# Mutating a nanobody against a helical face of an NTF2 fold protein

An asparagine on a target helix stood out in this site, ringed by hydrogen bonds from the nanobody's framework and CDR3. The target was an NTF2 fold immunity protein domain-containing protein from Duganella sp. Root198D2. All structures and binding changes came from computational modelling of the interface, not from measurement.

Target sequence: MATTETMLGNAKAVATEFFHEMTEWEKWCAEFDVNRSSEETHELRLTRLEAIFNNYLTAKALKHKQSRYEFLDFEMPPEFSHGISSVEPAEGGKVWVYKPTGMMNGRARFLMESEDGTWKVAFREDDVANTGKWRKALDL

Starting nanobody, the first baseline: QVQLQESGGGLVQAGGSLRLSCAVSGIIFSSSVFYWYRQAPGKQRELVAIITDKLIIYYADSAKGRFTISRDNTKNTVYLQMDNLKPEDTAVYYCNAIASAKSYWGQGTQVTVSS

Numbering ran sequentially along each chain, without an antibody scheme. The asparagine was target N54, distinct from binder K54.

## 1. K54D+I57V

In predicted binding, K54D+I57V was a large step backward from the baseline. In binder CDR2, K54 had formed a salt bridge with target E43, while I57 only grazed target L44. No reliable pose emerged. Replacing the bridging lysine with an acid plausibly hurt, though the mutations were not separated.

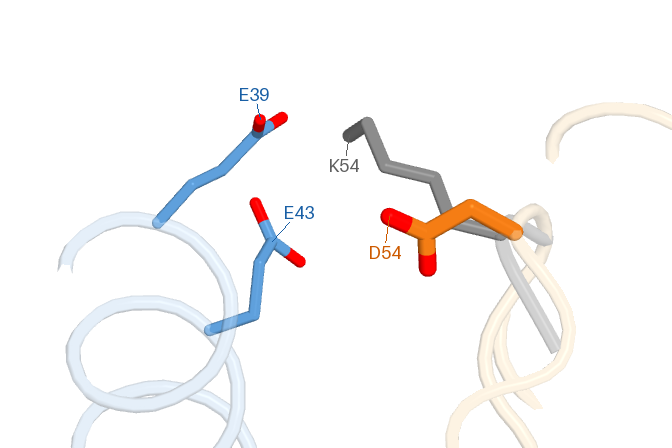
K54D laid onto the baseline pose, with the old side chain gray, the new one orange, and target E39 and E43 blue. Throughout, dashed lines are the polar contacts of just the one model drawn; the text counts only contacts that most of the models share.

## 2. K54L+I56V+Y58L

On this prediction, K54L+I56V+Y58L made binding much weaker. Besides the K54 bridge, CDR2 had supplied I56, lying against target E40, E43 and L44, and Y58, packing and hydrogen bonding with target R48. The model could not place this design, perhaps because charge, bulk and a hydroxyl disappeared together.

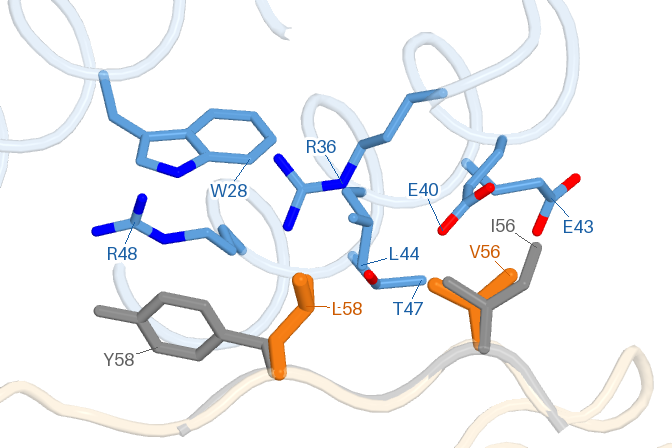
Y58L and I56V laid onto the baseline pose, with target E40, E43, L44 and R48.

## 3. K54T+I57F+I98R

Modelled binding with K54T+I57F+I98R worsened sharply. The binder lost its lysine partner for target E43, gained bulk at peripheral position 57, and acquired a charge where CDR3 I98 had rested on target N54. Without a dependable pose, the contributions remained unresolved.

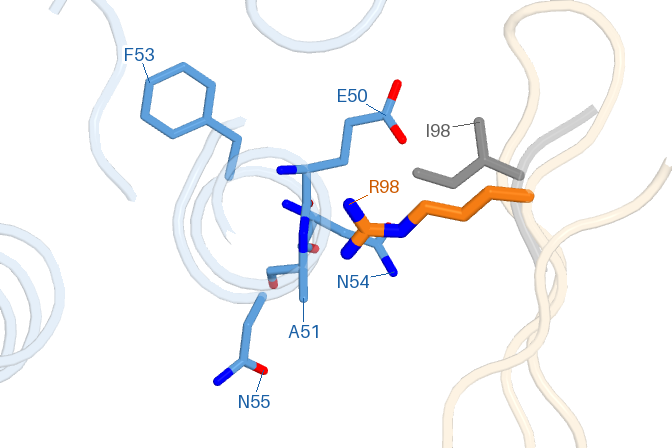
I98R laid onto the baseline pose, with target E50, N54 and N55.

## 4. T52A

When T52A was introduced, predicted binding weakened greatly. Binder T52, in CDR2, had only brushed target T47, yet the alanine design found no convincing pose. So light a contact did not explain the loss; threonine may have supported the loop's shape.

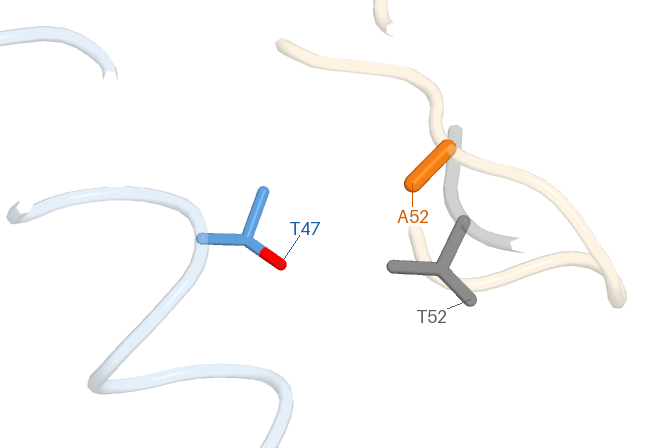
T52A beside target T47.

## 5. Y35G+I56L+S103G

Once Y35G+I56L+S103G was made, the computed interaction was severely undermined. CDR1 Y35 had hydrogen bonded to target E50 and covered target A51, while CDR3 S103 had bonded to target N54. The glycines removed both side chains, and leucine reshaped binder position 56. Any of these might have left the pose uncertain.

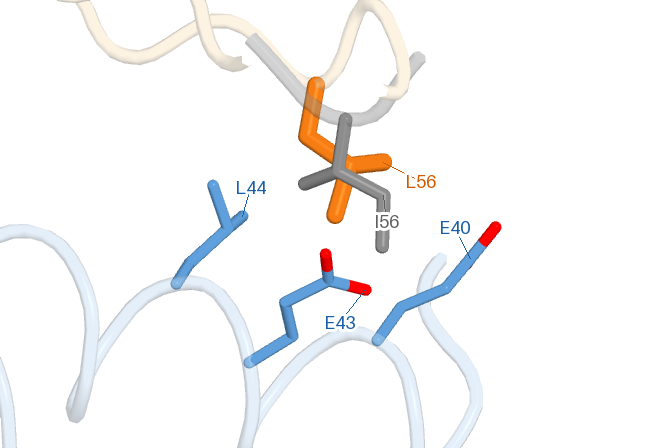
I56L with target E40, E43 and L44.

## 6. I56L+I98H

I56L+I98H was a step backward in predicted binding. Binder L56 kept target E40 and E43 but lost L44. Binder H98 met target E50 and hydrogen bonded to N54, while binder Y37 and S103 lost their bonds to that asparagine. The new contacts apparently did not repay the losses.

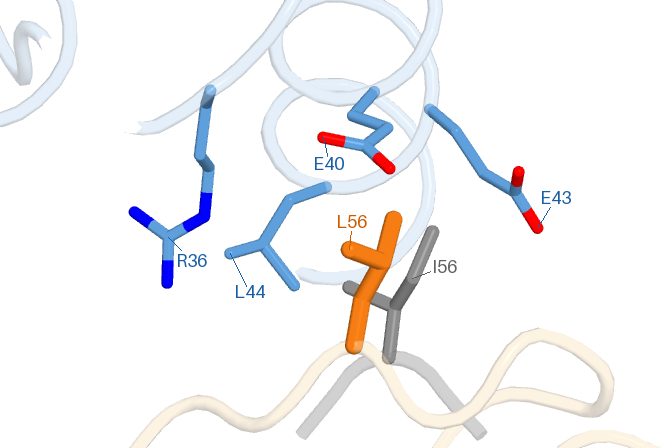
I56L with target R36, E40, E43 and L44.

## 7. S103R

According to the model, S103R made binding far weaker. The CDR3 serine had hydrogen bonded to target N54, and with arginine no trustworthy pose remained. A small hydroxyl side chain probably fitted this crowded spot better than a long, charged one.

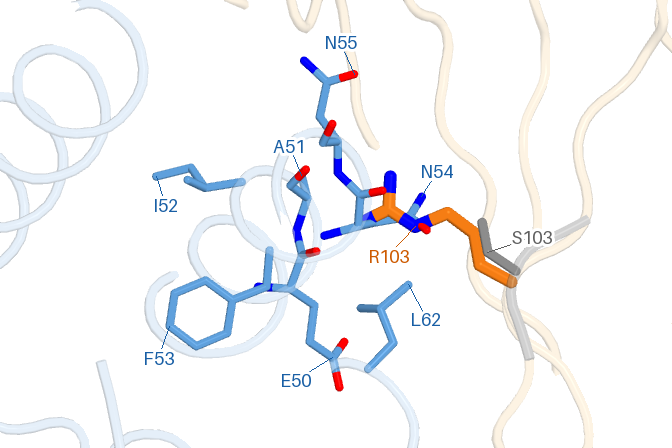
S103R laid onto the baseline pose, with target N54, N55 and L62.

## 8. Y35N+I56T

Predicted binding with Y35N+I56T worsened. Binder N35 made no lasting contact where tyrosine had engaged target E50 and A51. Binder T56 still touched target E40 and L44 and hydrogen bonded to E43, but the nanobody sat differently. Losing the aromatic ring may have let it shift.

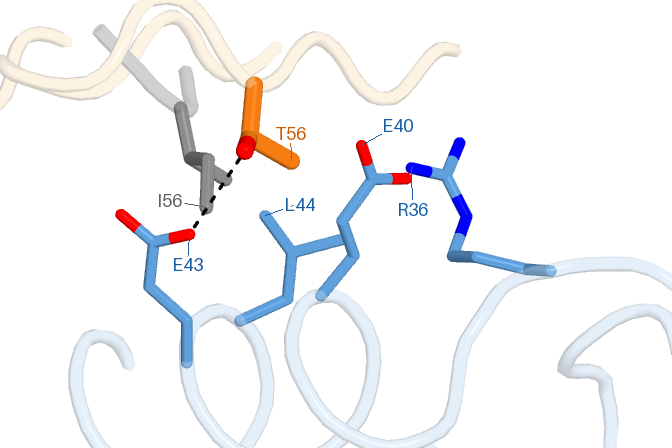
I56T with target E40, E43 and L44.

## 9. I28T+A101G

When I28T+A101G was introduced, computed binding improved. CDR1 position 28 had no stable target contact before or after, and CDR3 position 101 still only skimmed target L62 and K63. Binder D53 no longer lay close to the like-charged target E43, which may have helped, but the contacts explained little else. This design became the baseline.

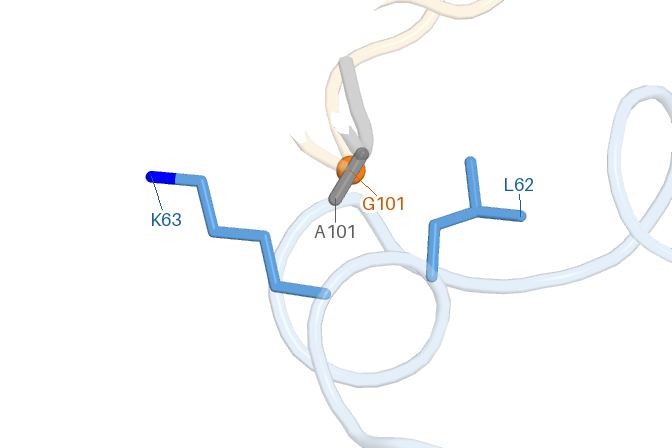
A101G with target L62 and K63.

## 10. Y35K+T52P

Once Y35K+T52P was made, the predicted interaction was badly undermined. Lysine could in principle have paired with target E50, but lacked the ring that had covered target A51. Proline, replacing the threonine near target T47, may have distorted CDR2. No reliable pose was available to check either idea.

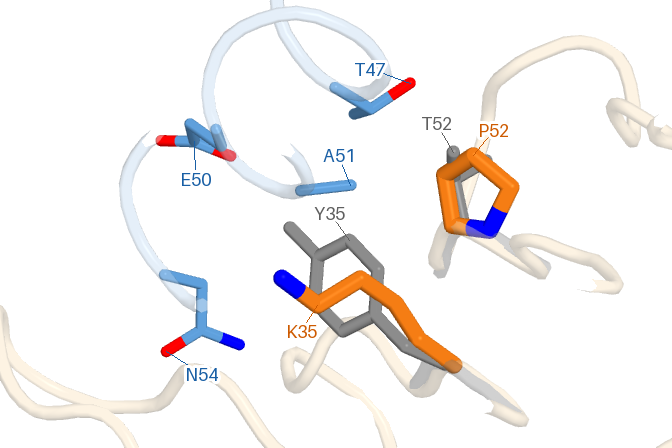
Y35K+T52P laid onto the baseline pose, with target T47, E50 and A51.

## 11. Y58E+G101K+S103N

For modelled binding, Y58E+G101K+S103N was a major setback. It removed the binder tyrosine engaging target R48, put lysine near target K63, and replaced the serine bonded to target N54. The pose became uncertain. An acid opposite target R48 was evidently insufficient in this combination.

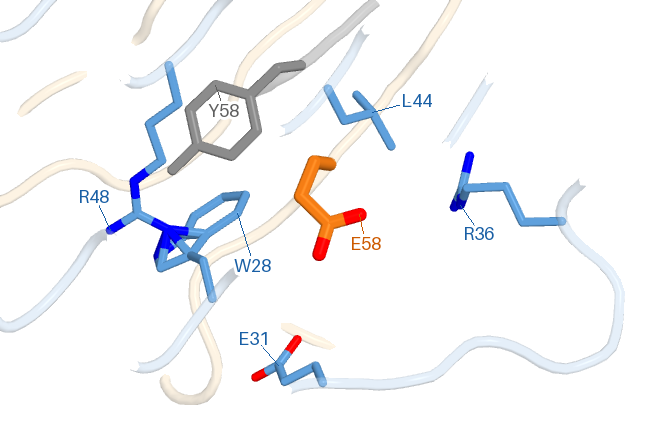
Y58E with target W28, L44 and R48.

## 12. K54R+G101T

On this prediction, K54R+G101T made binding much weaker. Arginine kept the charge that had paired with target E43, yet the model settled on no clear pose. Lysine's shape may have mattered, or threonine may have strained CDR3 near target L62 and K63.

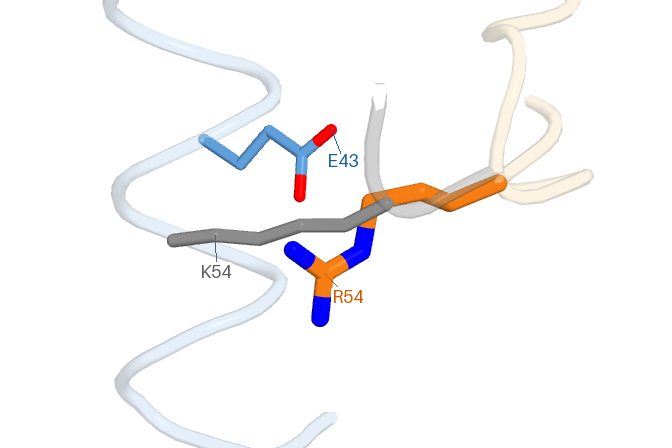
K54R beside target E43.

## 13. K102T

Predicted binding with K102T improved. The CDR3 lysine had made no persistent contact, whereas threonine lightly touched target K63. Removing a positive charge near that target lysine plausibly helped, even though binder D53 again approached target E43. K102T joined I28T+A101G in the baseline.

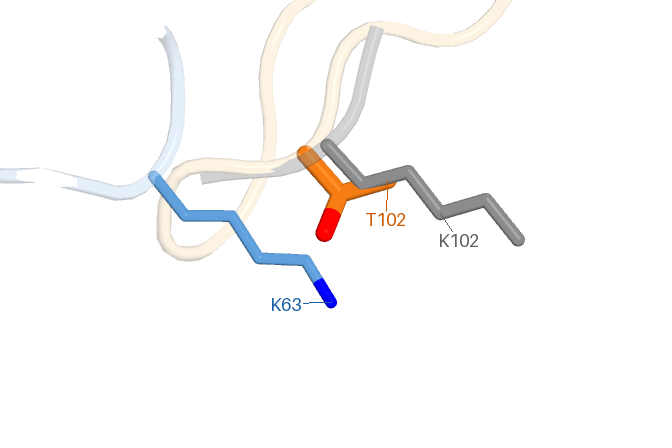
K102T beside target K63.

## 14. Y35H+T52R

When Y35H+T52R was introduced, modelled binding weakened greatly. Binder H35 kept target A51 but lost the hydrogen bond to E50. Binder R52, replacing a marginal contact, hydrogen bonded to target T47 and formed a salt bridge with E50. However, binder V33, Y37 and I50 lost their packing against target T47, A51 and R48, respectively. The polar gains seemed to come at the cost of a close fit.

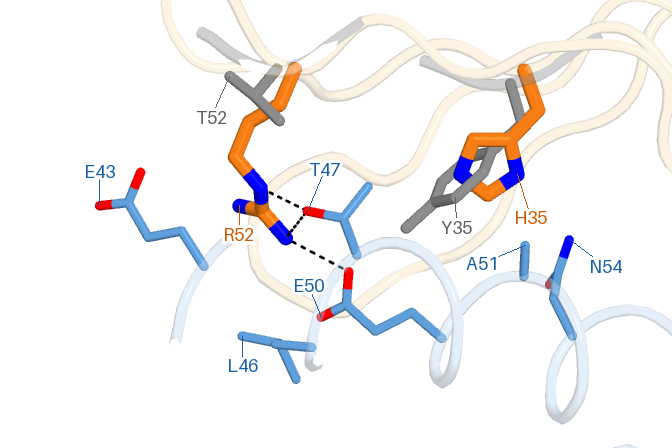
Y35H+T52R with target T47, E50 and A51.

## 15. Y35R

Once Y35R was made, the computed interaction was severely undermined. Although arginine offered a charge complementary to target E50, no credible pose resulted. This single mutation suggested that an aromatic surface over target A51 mattered more than charge pairing.

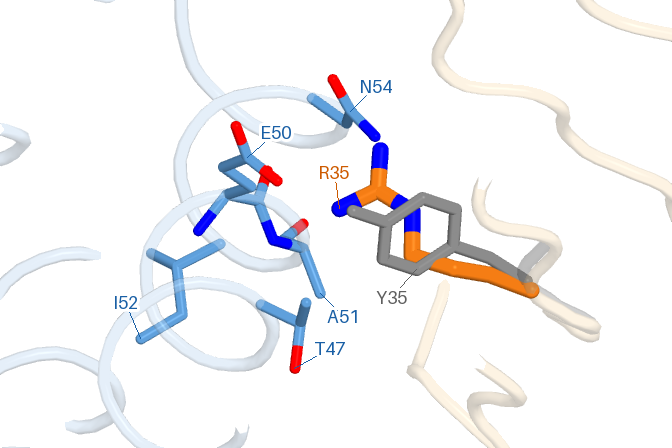
Y35R laid onto the baseline pose, with target T47, E50 and A51.

## 16. F34M+Y35W+I98N

In predicted binding, F34M+Y35W+I98N was an improvement over the baseline. Binder W35 exchanged tyrosine's hydrogen bond to target E50 for one to the T47 backbone, and spread across target T47, E50 and A51. Binder N98 hydrogen bonded to target N54 where isoleucine had only packed, and binder S103 gained packing there. CDR1 position 34 still made no steady contact. The broader ring and the amide pairing both looked helpful, but neither was tested alone. All three mutations were kept.

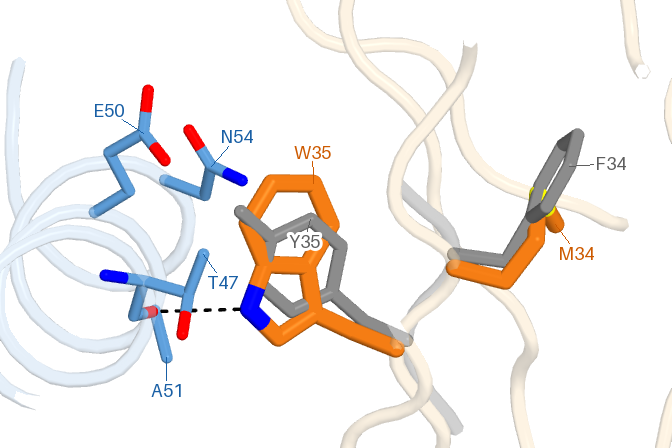
Y35W and F34M with target T47, E50, A51 and N54.

## What the predictions favored

The best design carried I28T+F34M+Y35W+I98N+A101G+K102T. Its interface was confidently modelled, and its predicted binding was far better than that of the starting nanobody.

Final sequence: QVQLQESGGGLVQAGGSLRLSCAVSGITFSSSVMWWYRQAPGKQRELVAIITDKLIIYYADSAKGRFTISRDNTKNTVYLQMDNLKPEDTAVYYCNANASGTSYWGQGTQVTVSS

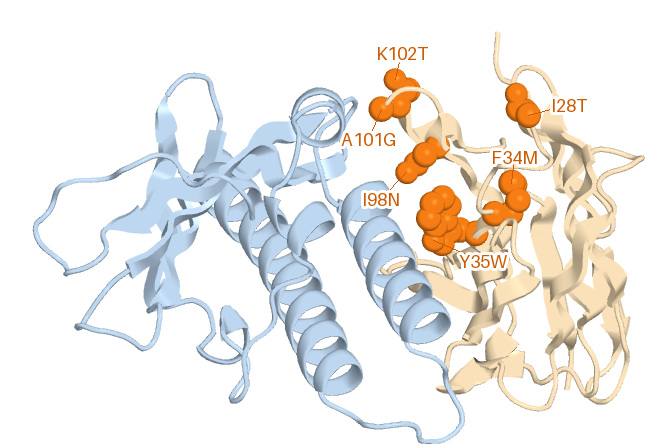
The final complex, with the target pale blue, the binder pale orange and the mutated side chains as orange spheres.

The predictions favored aromatic and aliphatic cover over target T47, R48 and A51, supplied by binder V33, W35, Y37, L47, I50 and Y58. Position 35 did best with a large aromatic ring able to donate a hydrogen bond. Around target N54, the best design used compact, neutral polar residues (N96, N98 and S103), while framework R45 hydrogen bonded to target N55. In CDR2 it retained T52, K54 opposite target E39 and E43, and I56 reaching target L44, although K54 and I56 were never mutated alone.

The clearest things to avoid, each isolated by a single mutation, were arginine at binder position 35 or 103, alanine at 52, and lysine rather than threonine at 102. Overall, the predictions favored close packing and neutral hydrogen bonds over added charges.